User: The target is the nitrogen fixation protein NifD from Nitrospirota, possibly just one domain of it: MKMIQAVIRTERFKTVEEALDKSGYSSLTTTMVMGRGHQKGLQVGSTHYTTLPKQMVWVVVEDDQVEKAVDIIATAAETGNIGDGKIFVLNVADVIRIRTRERGASAI
The starting nanobody is: QVQLVESGGGLVQVGGSLRLSCVVSGSVSSLILIGWYRQAPGKRREMVADIVTADNINYAGSVKGRFTISRDNAKKTSYLQMNNVKPEDTGVYYCRLLYDSVYWGQGTQVTVSS

Folding the sequences together gives this model.
């Protein structure tokens, strides 16, 4: 099992959500986060780095679904410009449904 | 089954214009995202332009002001109007659809001659 953790533009979240739902990945978790922007080409001394709002989206998938899910999220989130964000693919050792204590794939 | 067919490619002179079309066929009730990518020889496929629901249109910086993307929902067709073309616009242009998966067309060749 893998967790697909995407940090994307806030304005692209609705598109990502719709695409994941249409594709059968309707179980997702999301939160707004503040990411540090890095200003390059400092002219005078240090430049204050401000955090920028980004949307973080999580979905857990089986290993054979990772490439499809990544492709869907990347397609929905990209604008072709700097700041489109990143997708992290994390190993998930186990998933446990709190209500039933089911484990693994059946608990996703 | 969903299919995308690009057309309108060919030879065009530097500074000239060309219009590409992409027709979507199959059972598609809505277009979440439709757009264009291109791939030059020896380079990665790159985004050119897309339309995300309603009137949210995005362009790559390299084509902004020169290319115009549009769509006709009744015909399930996207157009890419390429104006003031440059040699770096040469490549295979692919239509891309996001619906219940990501779909690609087979591409149409655009060659800009000096």
């Amino acid at each position: 099992m893998k967790m697909i953790q995407a940090v994307i533009r806030t304005e692209r979240f609705k598109t990502v959500e719709e695409a994941l739902d249409k594709s059968g990945y309707s179980s997702l978790t999301t939160t707004m986060v503040m990411g540090r922007g890095h200003q390059k080409g400092l002219q005078v001394g240090s430049t204050h780095y401000t955090t920028l709002p980004k949307q973080m989206v999580w979905v857990v998938v089986e290993d054979d679904q990772v490439e499809k899910a990544v492709d869907i999220i990347a397609t929905a989130a990209e604008t072709g410009n700097i700041g489109d964000g990143k997708i992290f693919v994390l190993n998930v050792a186990d998933v446990i449904r709190i209500r039933t204590r089911e484990r693994g794939a059946s608990a996703i | 089954q969903v299919q995308l067919v690009e057309s309108g490619g060919g030879l065009v002179q530097v500074g000239g214009s060309l219009r590409l079309s992409c027709v979507v066929s199959g059972s598609v009730s809505s277009l979440i995202l439709i757009g264009w990518y291109r791939q030059a020889p020896g380079k990665r496929r790159e985004m050119v332009a897309d339309i995300v629901t309603a009137d949210n249109i995005n362009y790559a910086g390299s084509v902004k002001g020169r290319f115009t993307i549009s769509r006709d929902n009744a015909k399930k067709t996207s157009y890419l109007q390429m104006n003031n073309v440059k040699p770096e616009d040469t490549g295979v242009y692919y239509c891309r659809l996001l619906y219940d998966s990501v779909y690609w067309g087979q591409g149409t060749q655009v060659t800009v001659s000096s």
How does it sit?

Advisor: It lies across two helices and a loop. All structures and effects here are predicted by a model, with no binding measurements behind them. Numbering is sequential along each chain, rather than by an antibody scheme.

In CDR3, L98 nestles among the target's A19, I72, T75 and A76, with R96 and V102 also against T75. Y99 and D100 rest on target K22. CDR1 touches both helices, while in CDR2, D50 forms a salt bridge with target R12. Framework residues Y37 and M47 cover the target's E78–G80 loop.

User: The first step is I32V, in CDR1. What happens?

Advisor: Predicted binding is essentially unchanged, so the starting design stays. Valine covers target E18, A19 and K22 as isoleucine does, suggesting the extra methyl group is dispensable. Target K22 gains a hydrogen bond from nanobody S30 and loses contact with D100.

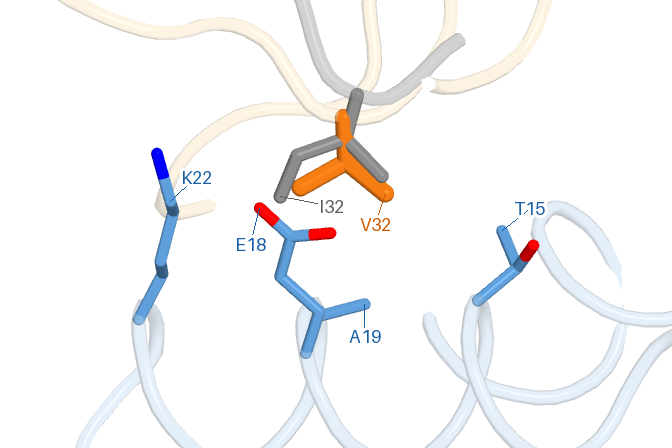
I32V beside target E18, A19 and K22, with the old side chain gray, the new one orange and target residues blue. Each close-up shows one of several predicted models, with close polar atoms joined by dashes; the text goes by what most predictions agree on, which may be fewer bonds.

User: What about R96Y/V102K in CDR3?

Advisor: The pair badly underperforms in silico and is dropped. No reliable pose emerges. V102 originally lies against target D71, I72 and T75, a partly nonpolar surface that may not suit lysine, but either mutation could be responsible.

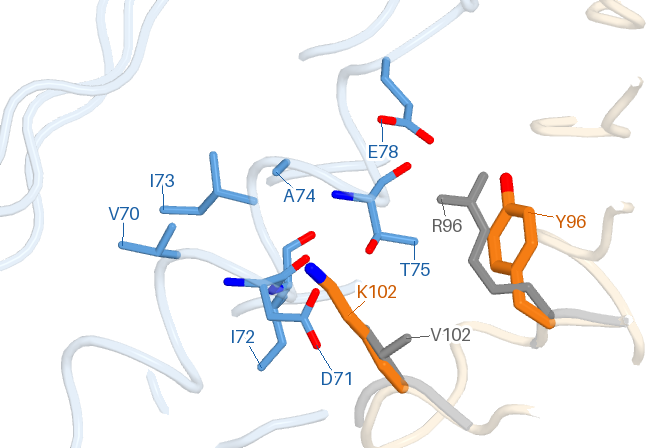
R96Y/V102K overlaid on the earlier pose, near target D71, I72, T75 and E78.

User: And R96Y alone?

Advisor: The modelled interface deteriorates sharply, again with no dependable pose, so this mutation is enough by itself. A rigid, neutral ring probably fits poorly where flexible, positive arginine meets target T75, near acidic E78.

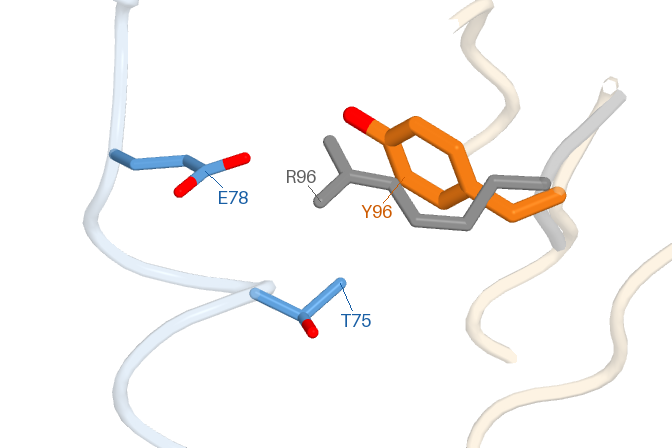
R96Y overlaid on the earlier pose, beside target T75 and E78.

User: How does L98D/Y99Q fare?

Advisor: Predicted binding is greatly reduced, and the pose is uncertain. Aspartate would put a charge in leucine's largely hydrophobic seat between the helices, while glutamine removes the ring lying on target K22. Their effects cannot be separated.

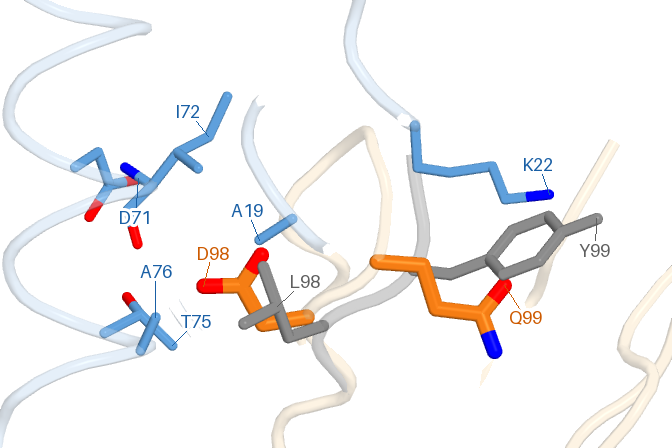
L98D/Y99Q overlaid on the earlier pose, with target A19, K22, I72 and T75.

User: And L98R/S101W?

Advisor: The predicted effect is strongly negative, with no convincing placement. Arginine brings length and charge to that same seat. Tryptophan adds bulk where S101 only grazes target S23 and K68, and may contribute too.

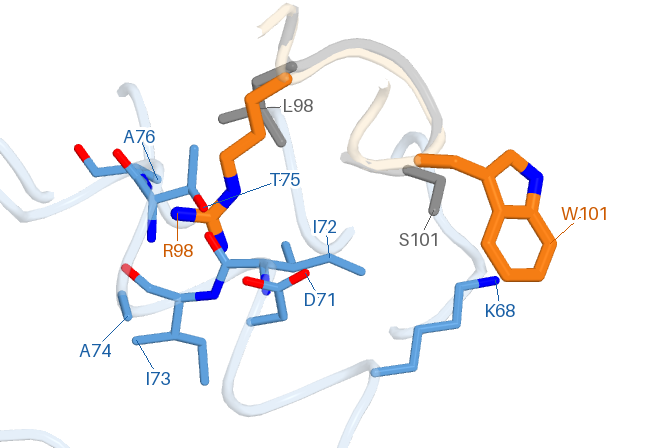
L98R/S101W overlaid on the earlier pose, with target K68, I72, T75 and A76.

User: What does T53I/R96L do?

Advisor: It underperforms in silico and lacks a trustworthy pose. T53, in CDR2, only brushes target E18, and R96 leans on T75. Both replacements are nonpolar and sit near target glutamates, a possible mismatch.

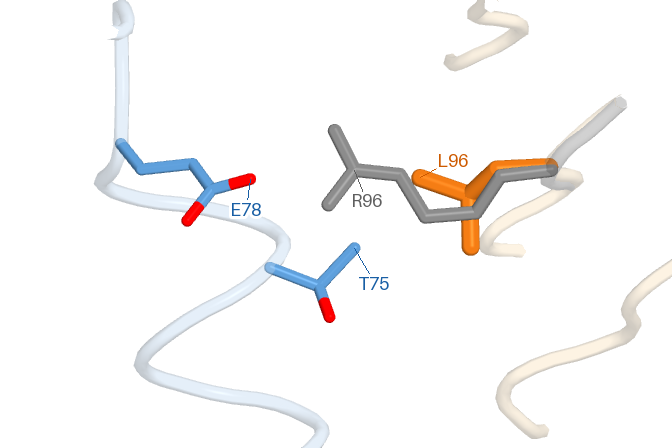
R96L overlaid on the earlier pose, beside target T75 and E78.

User: What about L98N by itself?

Advisor: The modelled interface deteriorates severely, leaving the pose unresolved. Asparagine is close to leucine in size, so its polarity is the likely problem against target A19, I72 and A76.

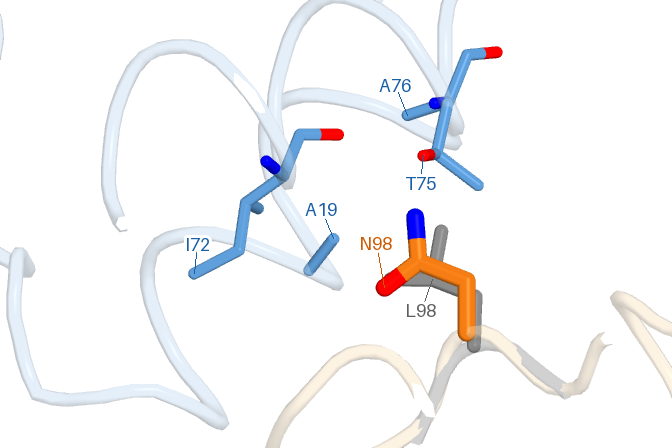
L98N overlaid on the earlier pose, among target A19, I72, T75 and A76.

User: And T53D/D100L?

Advisor: Predicted binding is much reduced, without a credible pose. Aspartate at 53 could repel target E18, and leucine at 100 removes a negative charge beside target K22. D100's hydrogen bond to target S23 involves backbone, so it need not depend on the side chain.

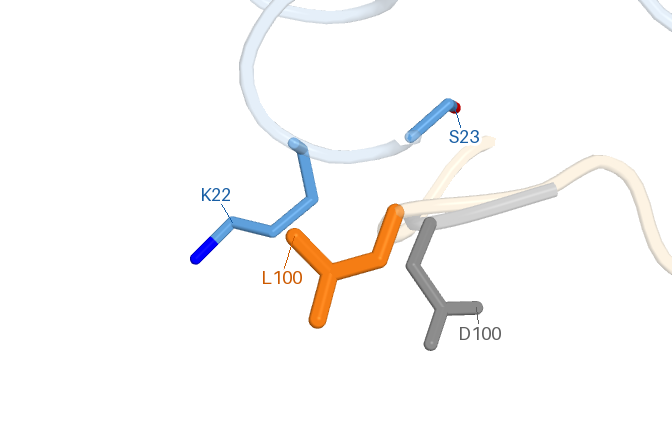
D100L overlaid on the earlier pose, beside target K22 and S23.

User: How about I32W/L98Y?

Advisor: The predicted effect is heavily negative, and no pose is well supported. Both aliphatic side chains touch target A19, so two larger rings may crowd this surface.

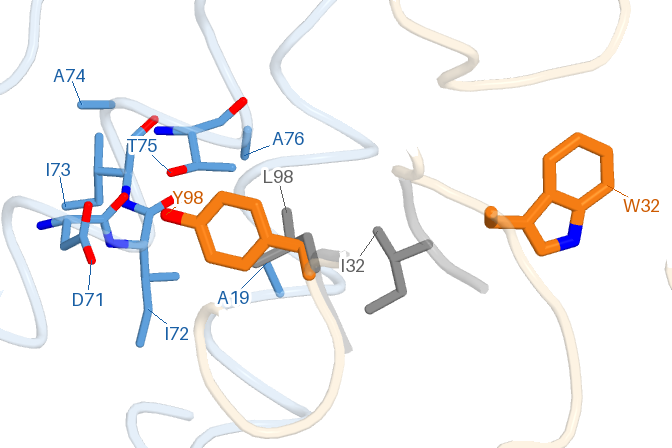
I32W/L98Y overlaid on the earlier pose, with target A19, I72, T75 and A76.

User: And L98Y alone?

Advisor: It also underperforms by a wide margin in silico, with no reliable pose. Together with L98N, this suggests the seat between the helices needs both leucine's shape and its hydrophobicity. The starting design remains the best design so far.

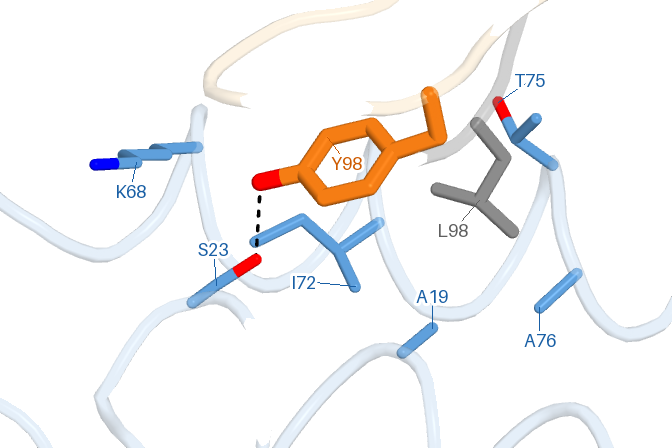
L98Y among target A19, I72, T75 and A76.

User: What happens with A54D/R96K?

Advisor: The modelled interface improves, making this the best design so far. Lysine keeps arginine's contact with target T75, adds a hydrogen bond to it and forms a salt bridge with target E78. Its compact charged tip may fit better. Position 54 has no persistent target contact before or after, so R96K is the likelier cause, though it is not tested alone. Nanobody S30 also hydrogen-bonds to target K22, while D100 loses contact there.

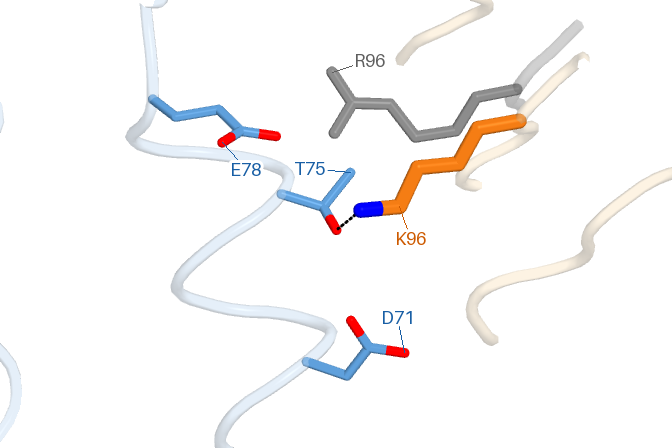
R96K beside target D71, T75 and E78.

User: On that background, what does D50L do?

Advisor: Predicted binding is improved, and the mutation is carried forward. In this background D50 only skims target R12 and E78; leucine lightly touches E78 and T79. Removing a negative charge near E78 may help. Nanobody N58 gains a hydrogen bond to target R12 and D100 returns to K22, although K96 loses its salt bridge and M47 its contact with target T79.

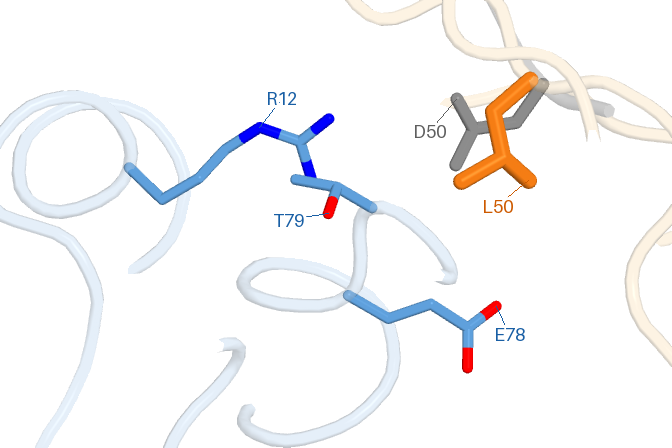
D50L near target R12, E78 and T79.

User: And V52W, also in CDR2?

Advisor: The predicted effect is negative, so valine stays. It rests on target T15, whereas tryptophan lies against R12. N58 trades its hydrogen bond with target R12 for one to the backbone of T79, suggesting the large ring disturbs its neighbours.

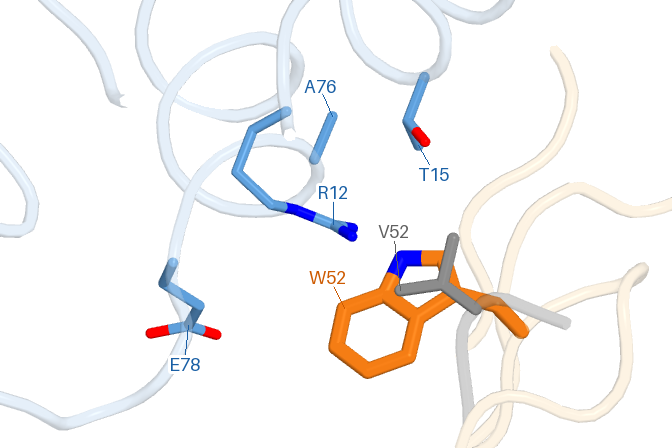
V52W near target R12, T15 and E78.

User: What about T53S/D55G?

Advisor: It outperforms by a large margin in silico and becomes the best design so far. T53 has no lasting contact in the preceding design, but serine hydrogen-bonds to target E18, and nanobody M47 gains contact with target G80. Position 55 stays off the target, though glycine might let CDR2 settle differently. The credit belongs to the pair.

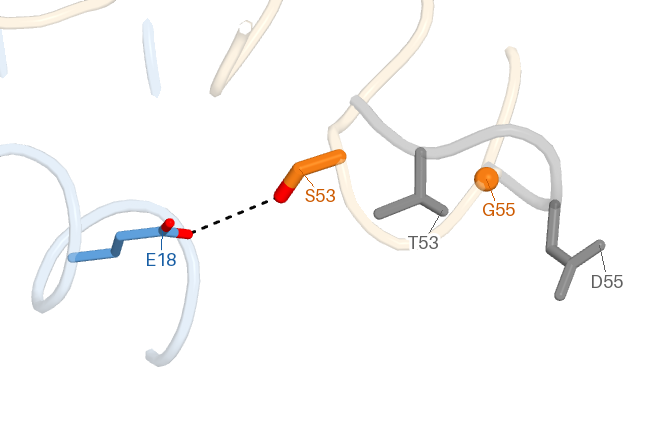
T53S/D55G with target E18.

User: How does L50R/Y99H compare?

Advisor: The modelled interface deteriorates, so neither is kept. L50 by now lies against target E78. Arginine keeps that contact and hydrogen-bonds to E78's backbone, but brings positive charge close to target R12. The S53–E18 and N58–R12 hydrogen bonds to the target disappear. Histidine still rests on target K22, as tyrosine does, so repulsion is a plausible but unproven cause.

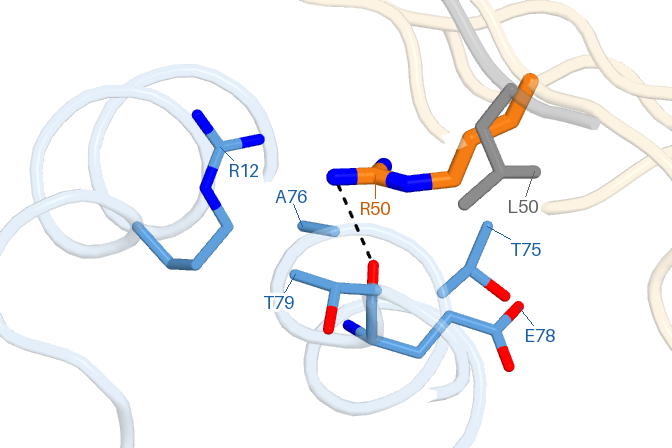
L50R near target R12, E78 and T79.

User: And L33F/S53D?

Advisor: Predicted binding is sharply reduced, and the pair is discarded. Leucine sits on target T75, but phenylalanine lands on T15, on the other helix. Aspartate also turns to T15, hydrogen-bonding there instead of to E18. Nanobody I32 loses its hold on target E18, A19 and K22. Ring bulk, repulsion from E18 or both may displace the loops.

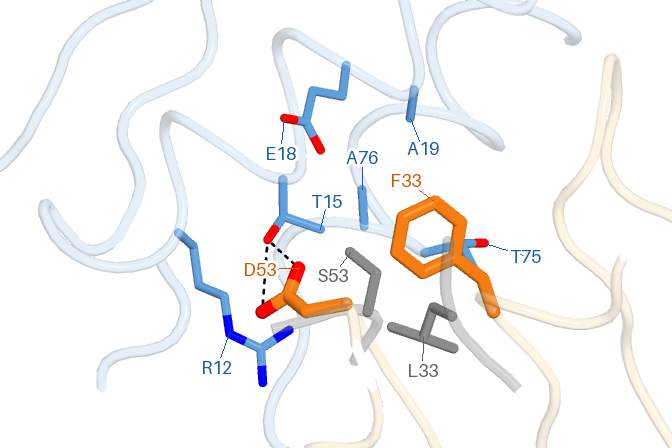
L33F/S53D with target T15, E18, A19 and T75.

User: What does L50V/D100S do?

Advisor: The predicted effect is strongly negative, with no dependable pose. Valine has less reach toward target E78, and serine removes the charge beside target K22. Without a pose, contacts cannot tell which matters.

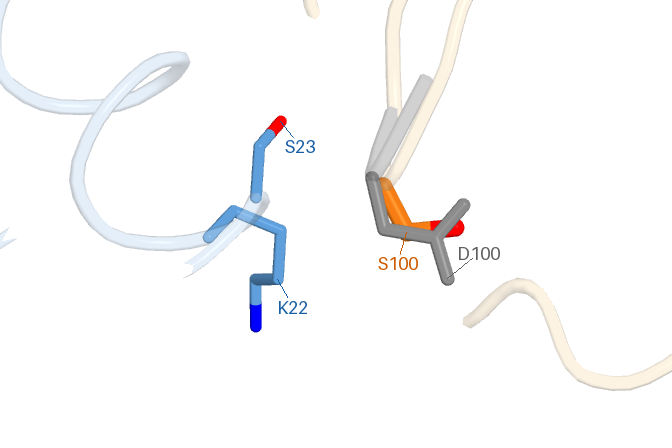
D100S overlaid on the earlier pose, beside target K22 and S23.

User: Which design is best overall?

Advisor: The one carrying D50L/T53S/A54D/D55G/R96K. It far outperforms the start in silico, and its interface is predicted with confidence.

Its sequence is: QVQLVESGGGLVQVGGSLRLSCVVSGSVSSLILIGWYRQAPGKRREMVALIVSDGNINYAGSVKGRFTISRDNAKKTSYLQMNNVKPEDTGVYYCKLLYDSVYWGQGTQVTVSS

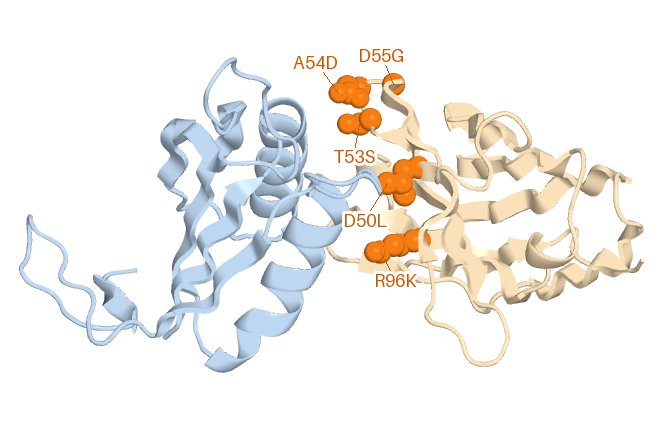
The whole final complex, with the target pale blue, the nanobody pale orange and side chains that differ from the start as orange spheres.

User: So what does this target want from a binder?

Advisor: The predictions favor leucine at nanobody position 98, seated among target A19, I72, T75 and A76. Aliphatic side chains surround it: isoleucine or valine at 32, L33 and V102 on target T75, and V52 on target T15. At 96 they favor a flexible, positive side chain, with lysine hydrogen-bonding to T75.

In CDR2, they favor uncharged leucine at 50, against target E78, and serine at 53 bonding to target E18, accompanied by G55. N58 bonds to target R12, and framework Y37 and M47 hold the target's loop. Y99 and D100 cover target K22 and are worth keeping, though they are only changed in pairs.

The clearest things to avoid are polar or aromatic replacements at 98, tyrosine at 96 and tryptophan at 52. Paired mutations also suggest avoiding a positive charge at 50, near target R12, a negative one at 53, near target E18, and added bulk in CDR1.